Designing a minibinder against a naphthalene 1,2-dioxygenase ferredoxin subunit

This site, on the ferredoxin subunit of an alphaproteobacterial naphthalene 1,2-dioxygenase system, mixes positive charge with nonpolar surface. Its strands display arginines beside a methionine and a phenylalanine, and the adjoining loops carry histidines, prolines and a leucine. A binder has to cover this uneven face while accommodating the polar groups it takes out of water. All structures and binding effects described here are computed estimates, and none has been tested experimentally.

Target sequence: MRIPLAQLPANGTHIVECDGRRVLLCRSQKGIHAIAEMCPHQKLSLDGGRVRGDFIMCPHHGARFNLEDGRSLSPLTTNGLTLYPVRIDGDMIEVDC

Starting binder sequence: QAALERDYEEFMRLFRKVAREYLEEDSPGYKKLLFENLKGMAEFFLLEVEDKYEDEEDEEVRREIKEAKERMKREIERILESLQ

Modelled complex:
């Protein structure tokens, strides 16, 4: 699916629907990532989480995850993120889900 | 500077929420995990502030960020100590 880059705020998140899945786009100073919306810890939405560098912090309990490989950095869960391929094409974001 | 203070206030709202859950948690095992998670949240936030400092070219702004980080670190440490 494709979406304008302008819809994704700096250091922010944006939910999209991609092939029937809810995907969370995450933008930091280091790039753009696409992940499954639900936090692995308690299946609450990661939308609005703190996105900084290569990391996201869940807005509910502060569980932290690496956006590059999905691994958990928090003792609250060993479950990692589901990642989706994403690329930038001009002023568009393309997500492969 | 004002953006850093707003960012800190957002972080602290979550940090204090999790600290309250720690205090209310009766399971010793999960309580330990919540405390370790709180320490990780603080380390994460303070490292991100430090990274912003490394990118700043204005000497006065760099000094203000460094001073703010030290104040924030002391506040966070006081909270963590109060939980033990």

The 84-residue binder meets the target with helices 1 and 2. Each variant is made from the baseline, the best design up to that point, and is compared with it.

Variant 1. E10Q and E48K remove an acid from each binder helix. E10, in helix 1, only grazes target R50, while E48, in helix 2, lies against target R52. Our model estimates that the pair sharply diminishes binding. No reliable bound structure emerges, and the baseline stays. A lysine facing arginine would plausibly be repelled, although this variant cannot separate the two changes.

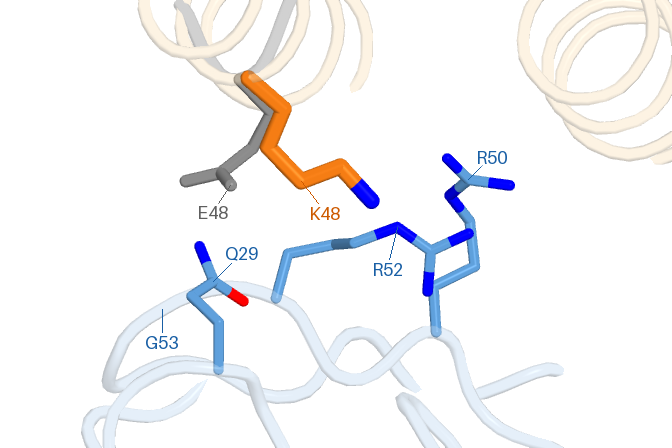
Binder E48K overlaid on the baseline pose near target Q29, R50, R52 and G53, with the old side chain gray, the new one orange and target residues blue. In every panel, a dashed line is a polar contact in that particular model; the text follows the consensus of the predictions, so the two can differ.

Variant 2. E10P puts proline into helix 1, replacing the glutamate that brushes target R50. Binding under this change is predicted to be roughly preserved, and the baseline is kept. P10 has no lasting target contact. Binder Y8 now meets R50, binder F45 leaves it, and binder E48 gains a salt bridge to target R52. Proline usually strains a helix, so its tolerance is notable, and the result suggests that the E10 acid contributes little.

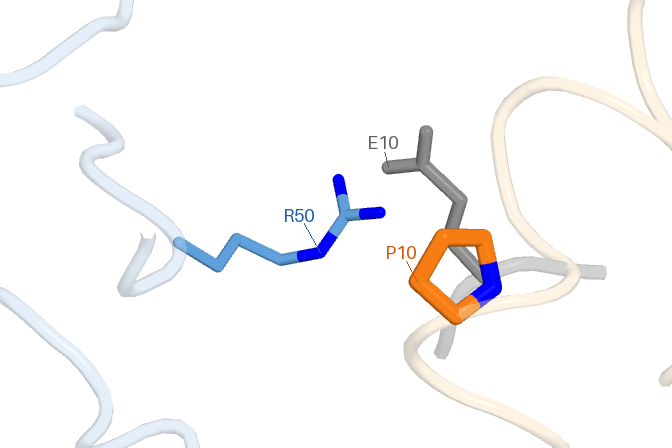
Binder E10P beside target R50.

Variant 3. M41K changes a helix 2 methionine that rests on target M57 and G62. Relative to the baseline, it is predicted to weaken the association greatly. The lysine variant has no dependable placement and is dropped. Lysine is about as long as methionine, but its charged tip would probably lose water against this nonpolar patch without finding an acid to compensate.

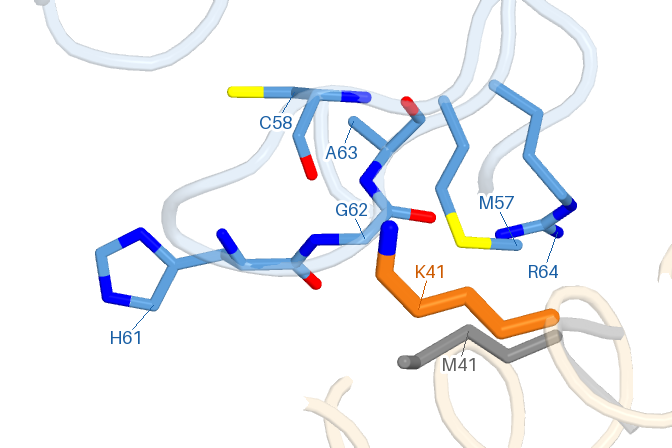
Binder M41K overlaid on the baseline pose, with target M57, G62 and their neighbors.

Variant 4. D7T and N37L alter both helices. Binder D7 forms salt bridges with target R50 and R52. Binder N37 hydrogen-bonds to target R64, S74 and the backbone of H61, and also touches P75 and L76. Our model estimates a large loss of binding, so neither change is retained. The complex cannot be modeled with confidence. Threonine lacks the charge of aspartate and leucine lacks the amide of asparagine, so either change could be responsible.

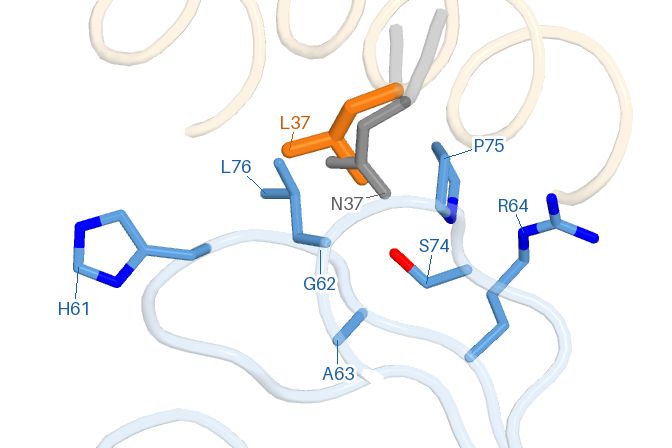
Binder N37L among target H61, R64, S74, P75 and L76.

Variant 5. E48A shortens the helix 2 glutamate lying against target R52 to a methyl side chain. Binding is predicted to be severely impaired, with no convincing bound arrangement, and the baseline stands. Alanine suits a helix and introduces no repelling charge, so the likely cause is the loss of what glutamate supplies: reach and negative charge beside the arginine.

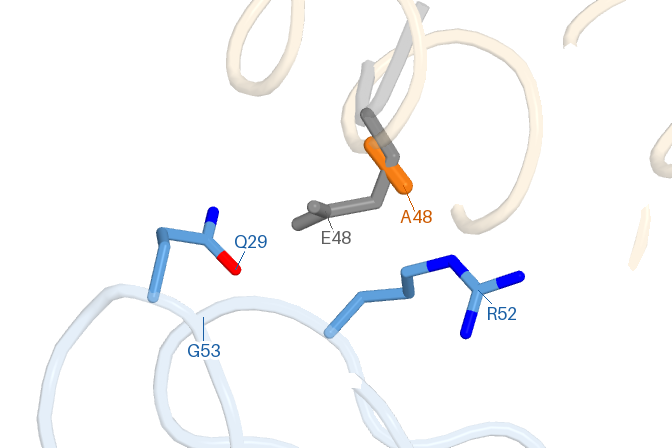
Binder E48A overlaid on the baseline pose, with target Q29, R52 and G53.

Variant 6. F11Y adds a hydroxyl to the helix 1 ring that contacts target R50 and M57. It comes with N37L, which replaces the binder amide bonded to target H61, R64 and S74. Relative to the baseline, the modeled association is much weaker. The binder's position becomes uncertain and the variant is set aside. Sharing N37L with variant 4 points toward the lost hydrogen bonds, but the tyrosine may also contribute.

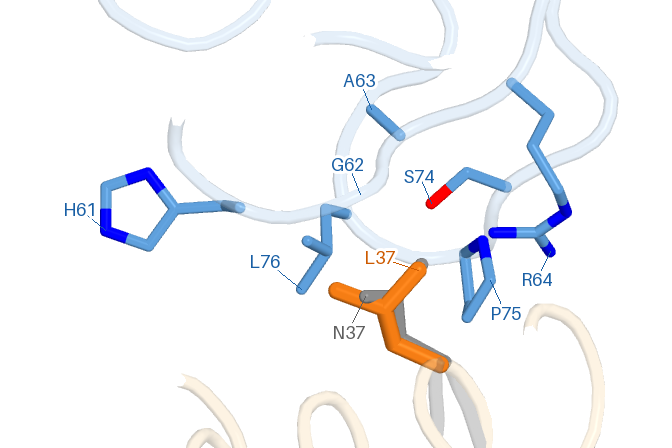
Binder N37L overlaid on the baseline pose, with target H61, R64, S74, P75 and L76.

Variant 7. D55R reverses the charge of a binder residue in helix 2 that has no regular contact with the target. Our model estimates that it boosts binding, and it enters the baseline. Binder R55 also stays clear of the target, but binder E48 gains a salt bridge to target R52. The effect may be indirect, through the charge balance of the helix. The contacts do not fully explain it, since that bridge also appears in variant 2 without a predicted benefit.

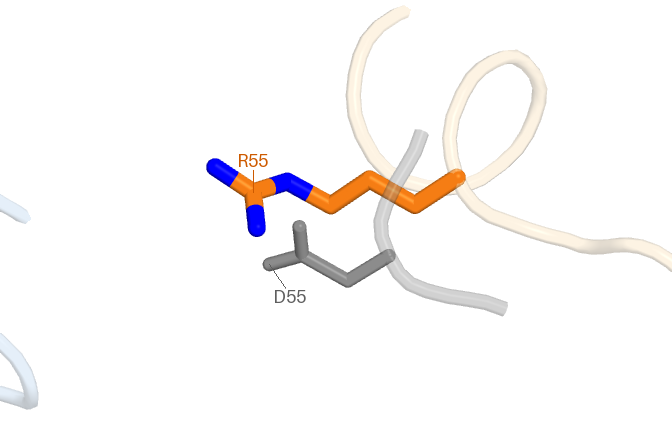
Binder D55R, with no target residue close enough to be drawn.

Variant 8. E48L places a nonpolar side chain where the binder's glutamate now forms salt bridges with both target R50 and R52. Binding is predicted to be heavily impaired. No trustworthy complex is obtained, and E48 stays. Leucine offers more bulk than alanine, but contact with the arginines' carbon chains apparently cannot make up for the missing charge pairing.

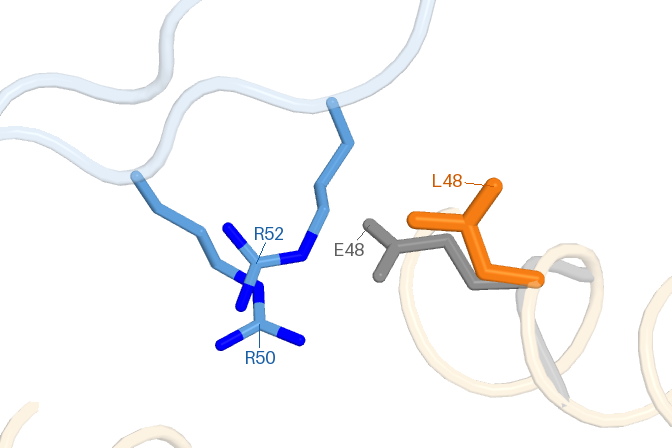
Binder E48L overlaid on the baseline pose, with target R50 and R52.

Variant 9. E21I replaces a helix 1 glutamate that hydrogen-bonds to target H61. Relative to the baseline, it is predicted to strengthen the association, and it is carried forward. I21 lies against H61. Binder K17 moves its hydrogen bond from the backbone of target H60 to that of P59, and binder L14 loses touch with H60. A histidine ring offers a flat face as well as polar nitrogens, and covering it may be worth more than a hydrogen bond that competes with water.

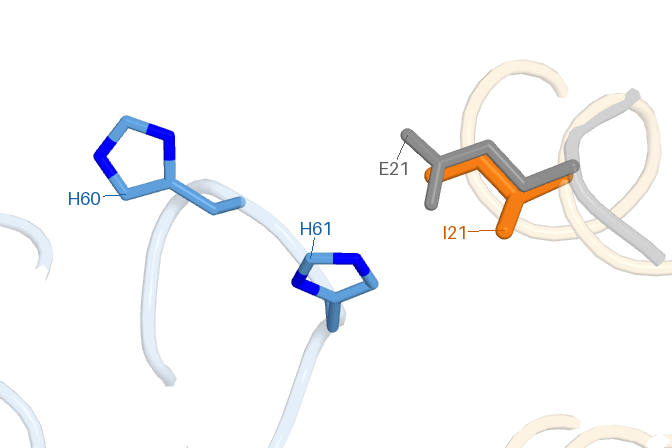
Binder E21I beside target H60 and H61.

Variant 10. F44N exchanges a helix 2 ring, currently against target F55, R64 and L73, for a small amide. Our model estimates that binding falls steeply. The variant lacks a well-defined docking position and is not kept. Asparagine is a poor helix former and may place its amide awkwardly here, but the contacts cannot distinguish these possibilities from the loss of the ring.

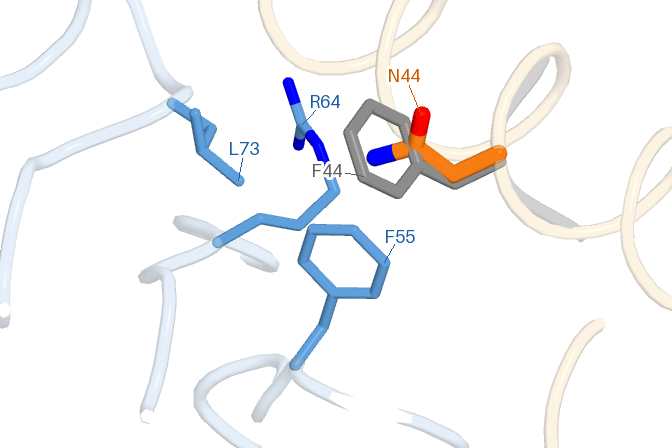
Binder F44N overlaid on the baseline pose, with target F55, R64 and L73.

Variant 11. F11L and E48L put leucine at two binder positions. F11 currently touches target M57, and E48 pairs with target R50 and R52. Binding is predicted to be impaired, and the baseline is unchanged.

The interface rearranges, with L11 against R50 and L48 against both arginines. Binder E10 gains a salt bridge to R50, and binder F44 and F45 reach R50 and M57 respectively. Meanwhile, binder D7 loses its bridge to R52, L14 leaves M57, and K17 loses its bond to target P59. The new contacts seem to compensate only partly. The setback is milder than in variant 8, but both F11L and the inherited E21I distinguish the two designs.

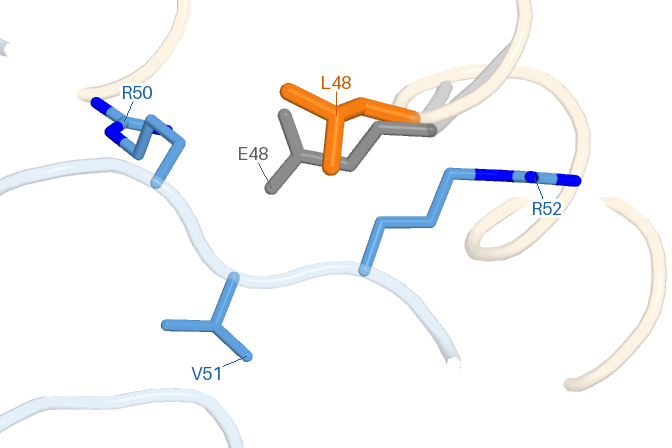
Binder E48L near target R50, V51 and R52, with the baseline binder overlaid on the variant's pose.

Variant 12. E36Q neutralizes a helix 2 glutamate that only skims target P75. Relative to the baseline, the predicted association is essentially unaltered, and the change is not adopted. Q36 makes the same marginal contact. Proline offers no charge to pair with, which probably explains why acid and amide serve about equally well.

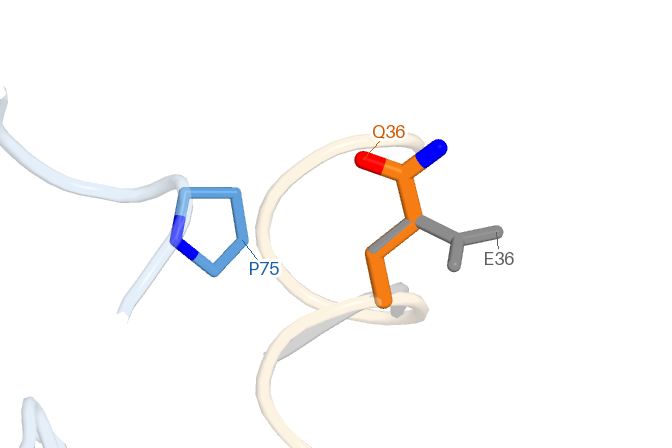
Binder E36Q beside target P75.

Variant 13. E48Q makes the same acid-to-amide change at the binder residue paired with target R50 and R52. Our model estimates that it greatly diminishes binding. No credible bound geometry remains, and the glutamate is kept. Glutamine retains nearly the same size and shape and can still hydrogen-bond, making this the clearest indication that negative charge matters at binder position 48.

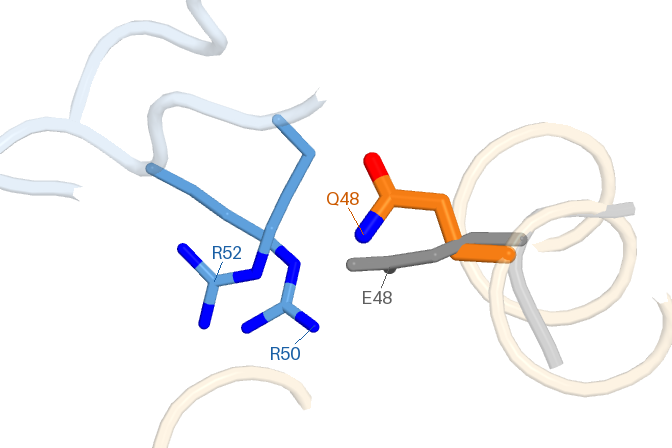
Binder E48Q overlaid on the baseline pose, with target R50 and R52.

Variant 14. M41R introduces arginine where the binder's methionine covers target M57 and G62. Binding is predicted to be strongly impaired. The model cannot place the binder reliably, so M41 remains. As with lysine, the probable difficulty is a positive charge on a nonpolar patch, and the nearby target R64 could add repulsion.

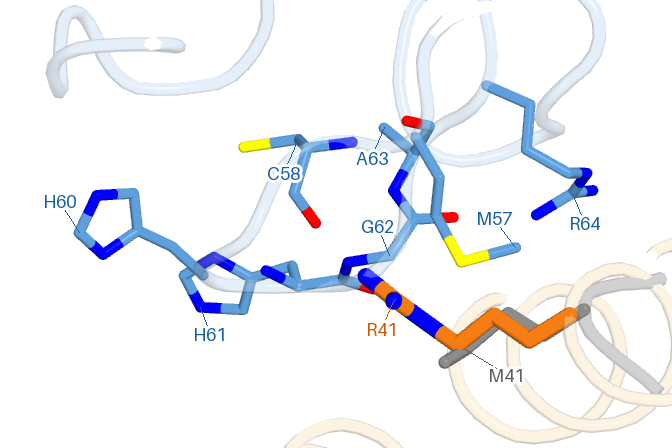
Binder M41R overlaid on the baseline pose, with target M57, G62, R64 and their neighbors.

Variant 15. N37W and G40M enlarge two residues about a turn apart in helix 2. Binder N37 bonds to target H61, R64 and S74 beside P75 and L76, while binder G40 just reaches R64. Relative to the baseline, the pair is predicted to weaken the association drastically. It yields no dependable complex and is discarded. Crowding and the loss of the asparagine's hydrogen bonds are both plausible, and neither change can be blamed alone.

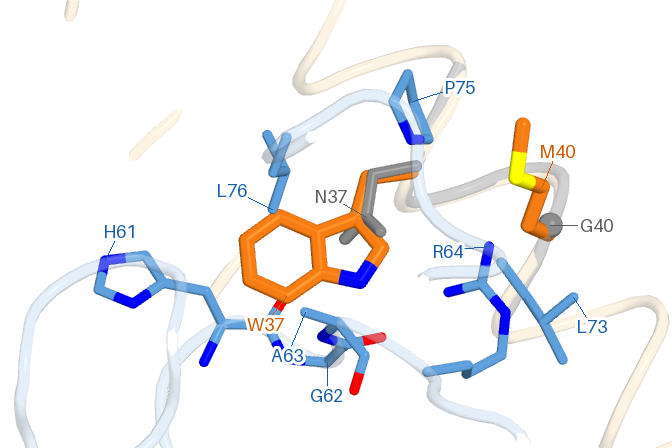
Binder N37W and G40M overlaid on the baseline pose, with target H61, R64, L73, P75 and L76.

Variant 16. Q1P changes the binder's N-terminal loop residue, which has no steady partner on the target. F44S removes the helix 2 ring that contacts target F55, R64 and L73. Our model estimates that together they boost binding, and both join the baseline.

P1 remains away from the target, and S44 touches only R64. The ring is therefore dispensable in this combination, and its loss alone may not account for the asparagine result in variant 10. Serine might leave R64 more room, but the contacts do not explain the gain, and the share due to Q1P is unknown.

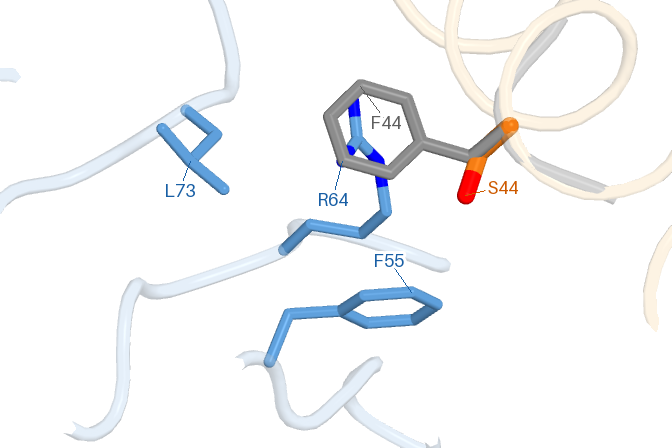
Binder F44S with target F55, R64 and L73.

Variant 17. E48Y offers target R50 and R52 an aromatic ring in place of the binder's salt-bridging glutamate. Binding is predicted to be badly impaired, with no secure bound position, and the baseline holds. Tyrosine can stack against arginine, but here that appears to be no substitute for a carboxylate, in keeping with the other replacements at this position.

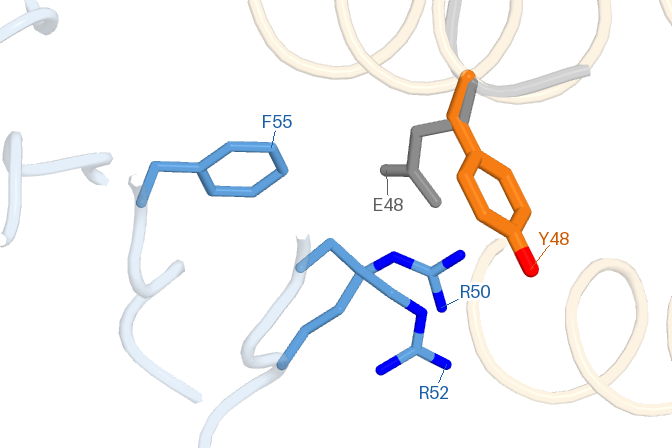
Binder E48Y overlaid on the baseline pose, with target R50, R52 and F55.

Variant 18. G40S adds a small polar side chain to the helix 2 glycine at the edge of target R64. Relative to the baseline, the modeled association is about the same, so the change is not kept. S40 hydrogen-bonds to R64, and binder E36 settles against target P75. The added bond may simply replace one that the arginine would otherwise make with water.

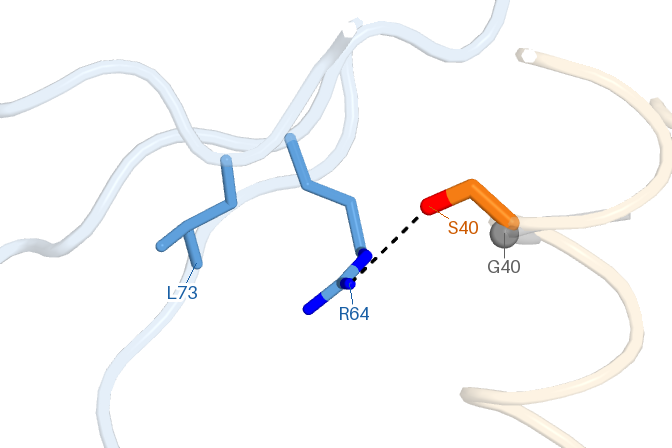
Binder G40S near target R64 and L73.

The best design is variant 16, which carries Q1P, E21I, F44S and D55R. It has a confidently modeled interface and is predicted to bind far better than the starting design.

Final binder sequence: PAALERDYEEFMRLFRKVARIYLEEDSPGYKKLLFENLKGMAESFLLEVEDKYEREEDEEVRREIKEAKERMKREIERILESLQ

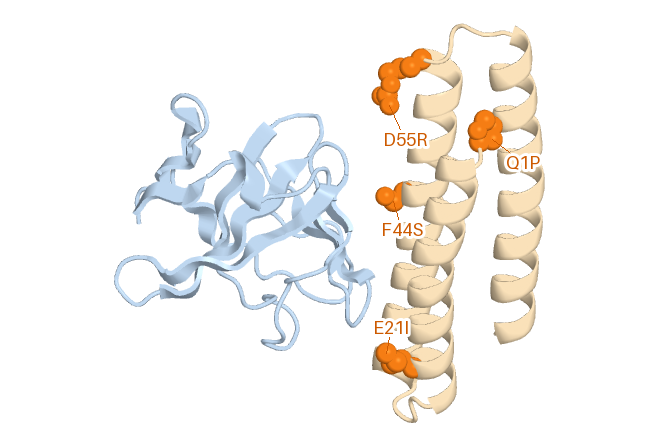
The whole final complex, with the target pale blue, the binder pale orange and the side chains that differ from the start shown as orange spheres.

The predictions favor a binder that meets target R50 and R52 with negative charge. Glutamate at binder position 48 has the strongest support, since every design replacing it fares worse, even with glutamine. Binder D7 pairs with the same arginines, although its contribution is never tested alone.

Over target M57 and G62, the predictions favor methionine at binder position 41 and strongly disfavor lysine or arginine. Target H61 is better served by isoleucine than glutamate at position 21, with binder V18 alongside. Binder N37 is worth keeping for its hydrogen bonds to target S74 and the H61 backbone, though the evidence against leucine and tryptophan there comes only from paired changes. Further modeled support comes from binder L14 and K17 around target P59, Y30 at target H41, Q42 and L76, L34 at L76, and F45 at R50.

Binder position 44 accepts serine in combination with Q1P, whereas asparagine is strongly disfavored. Arginine is favored over aspartate at binder position 55, despite making no steady target contact. The changes tried singly at peripheral positions 10, 36 and 40 make little predicted difference, even where they add a hydrogen bond.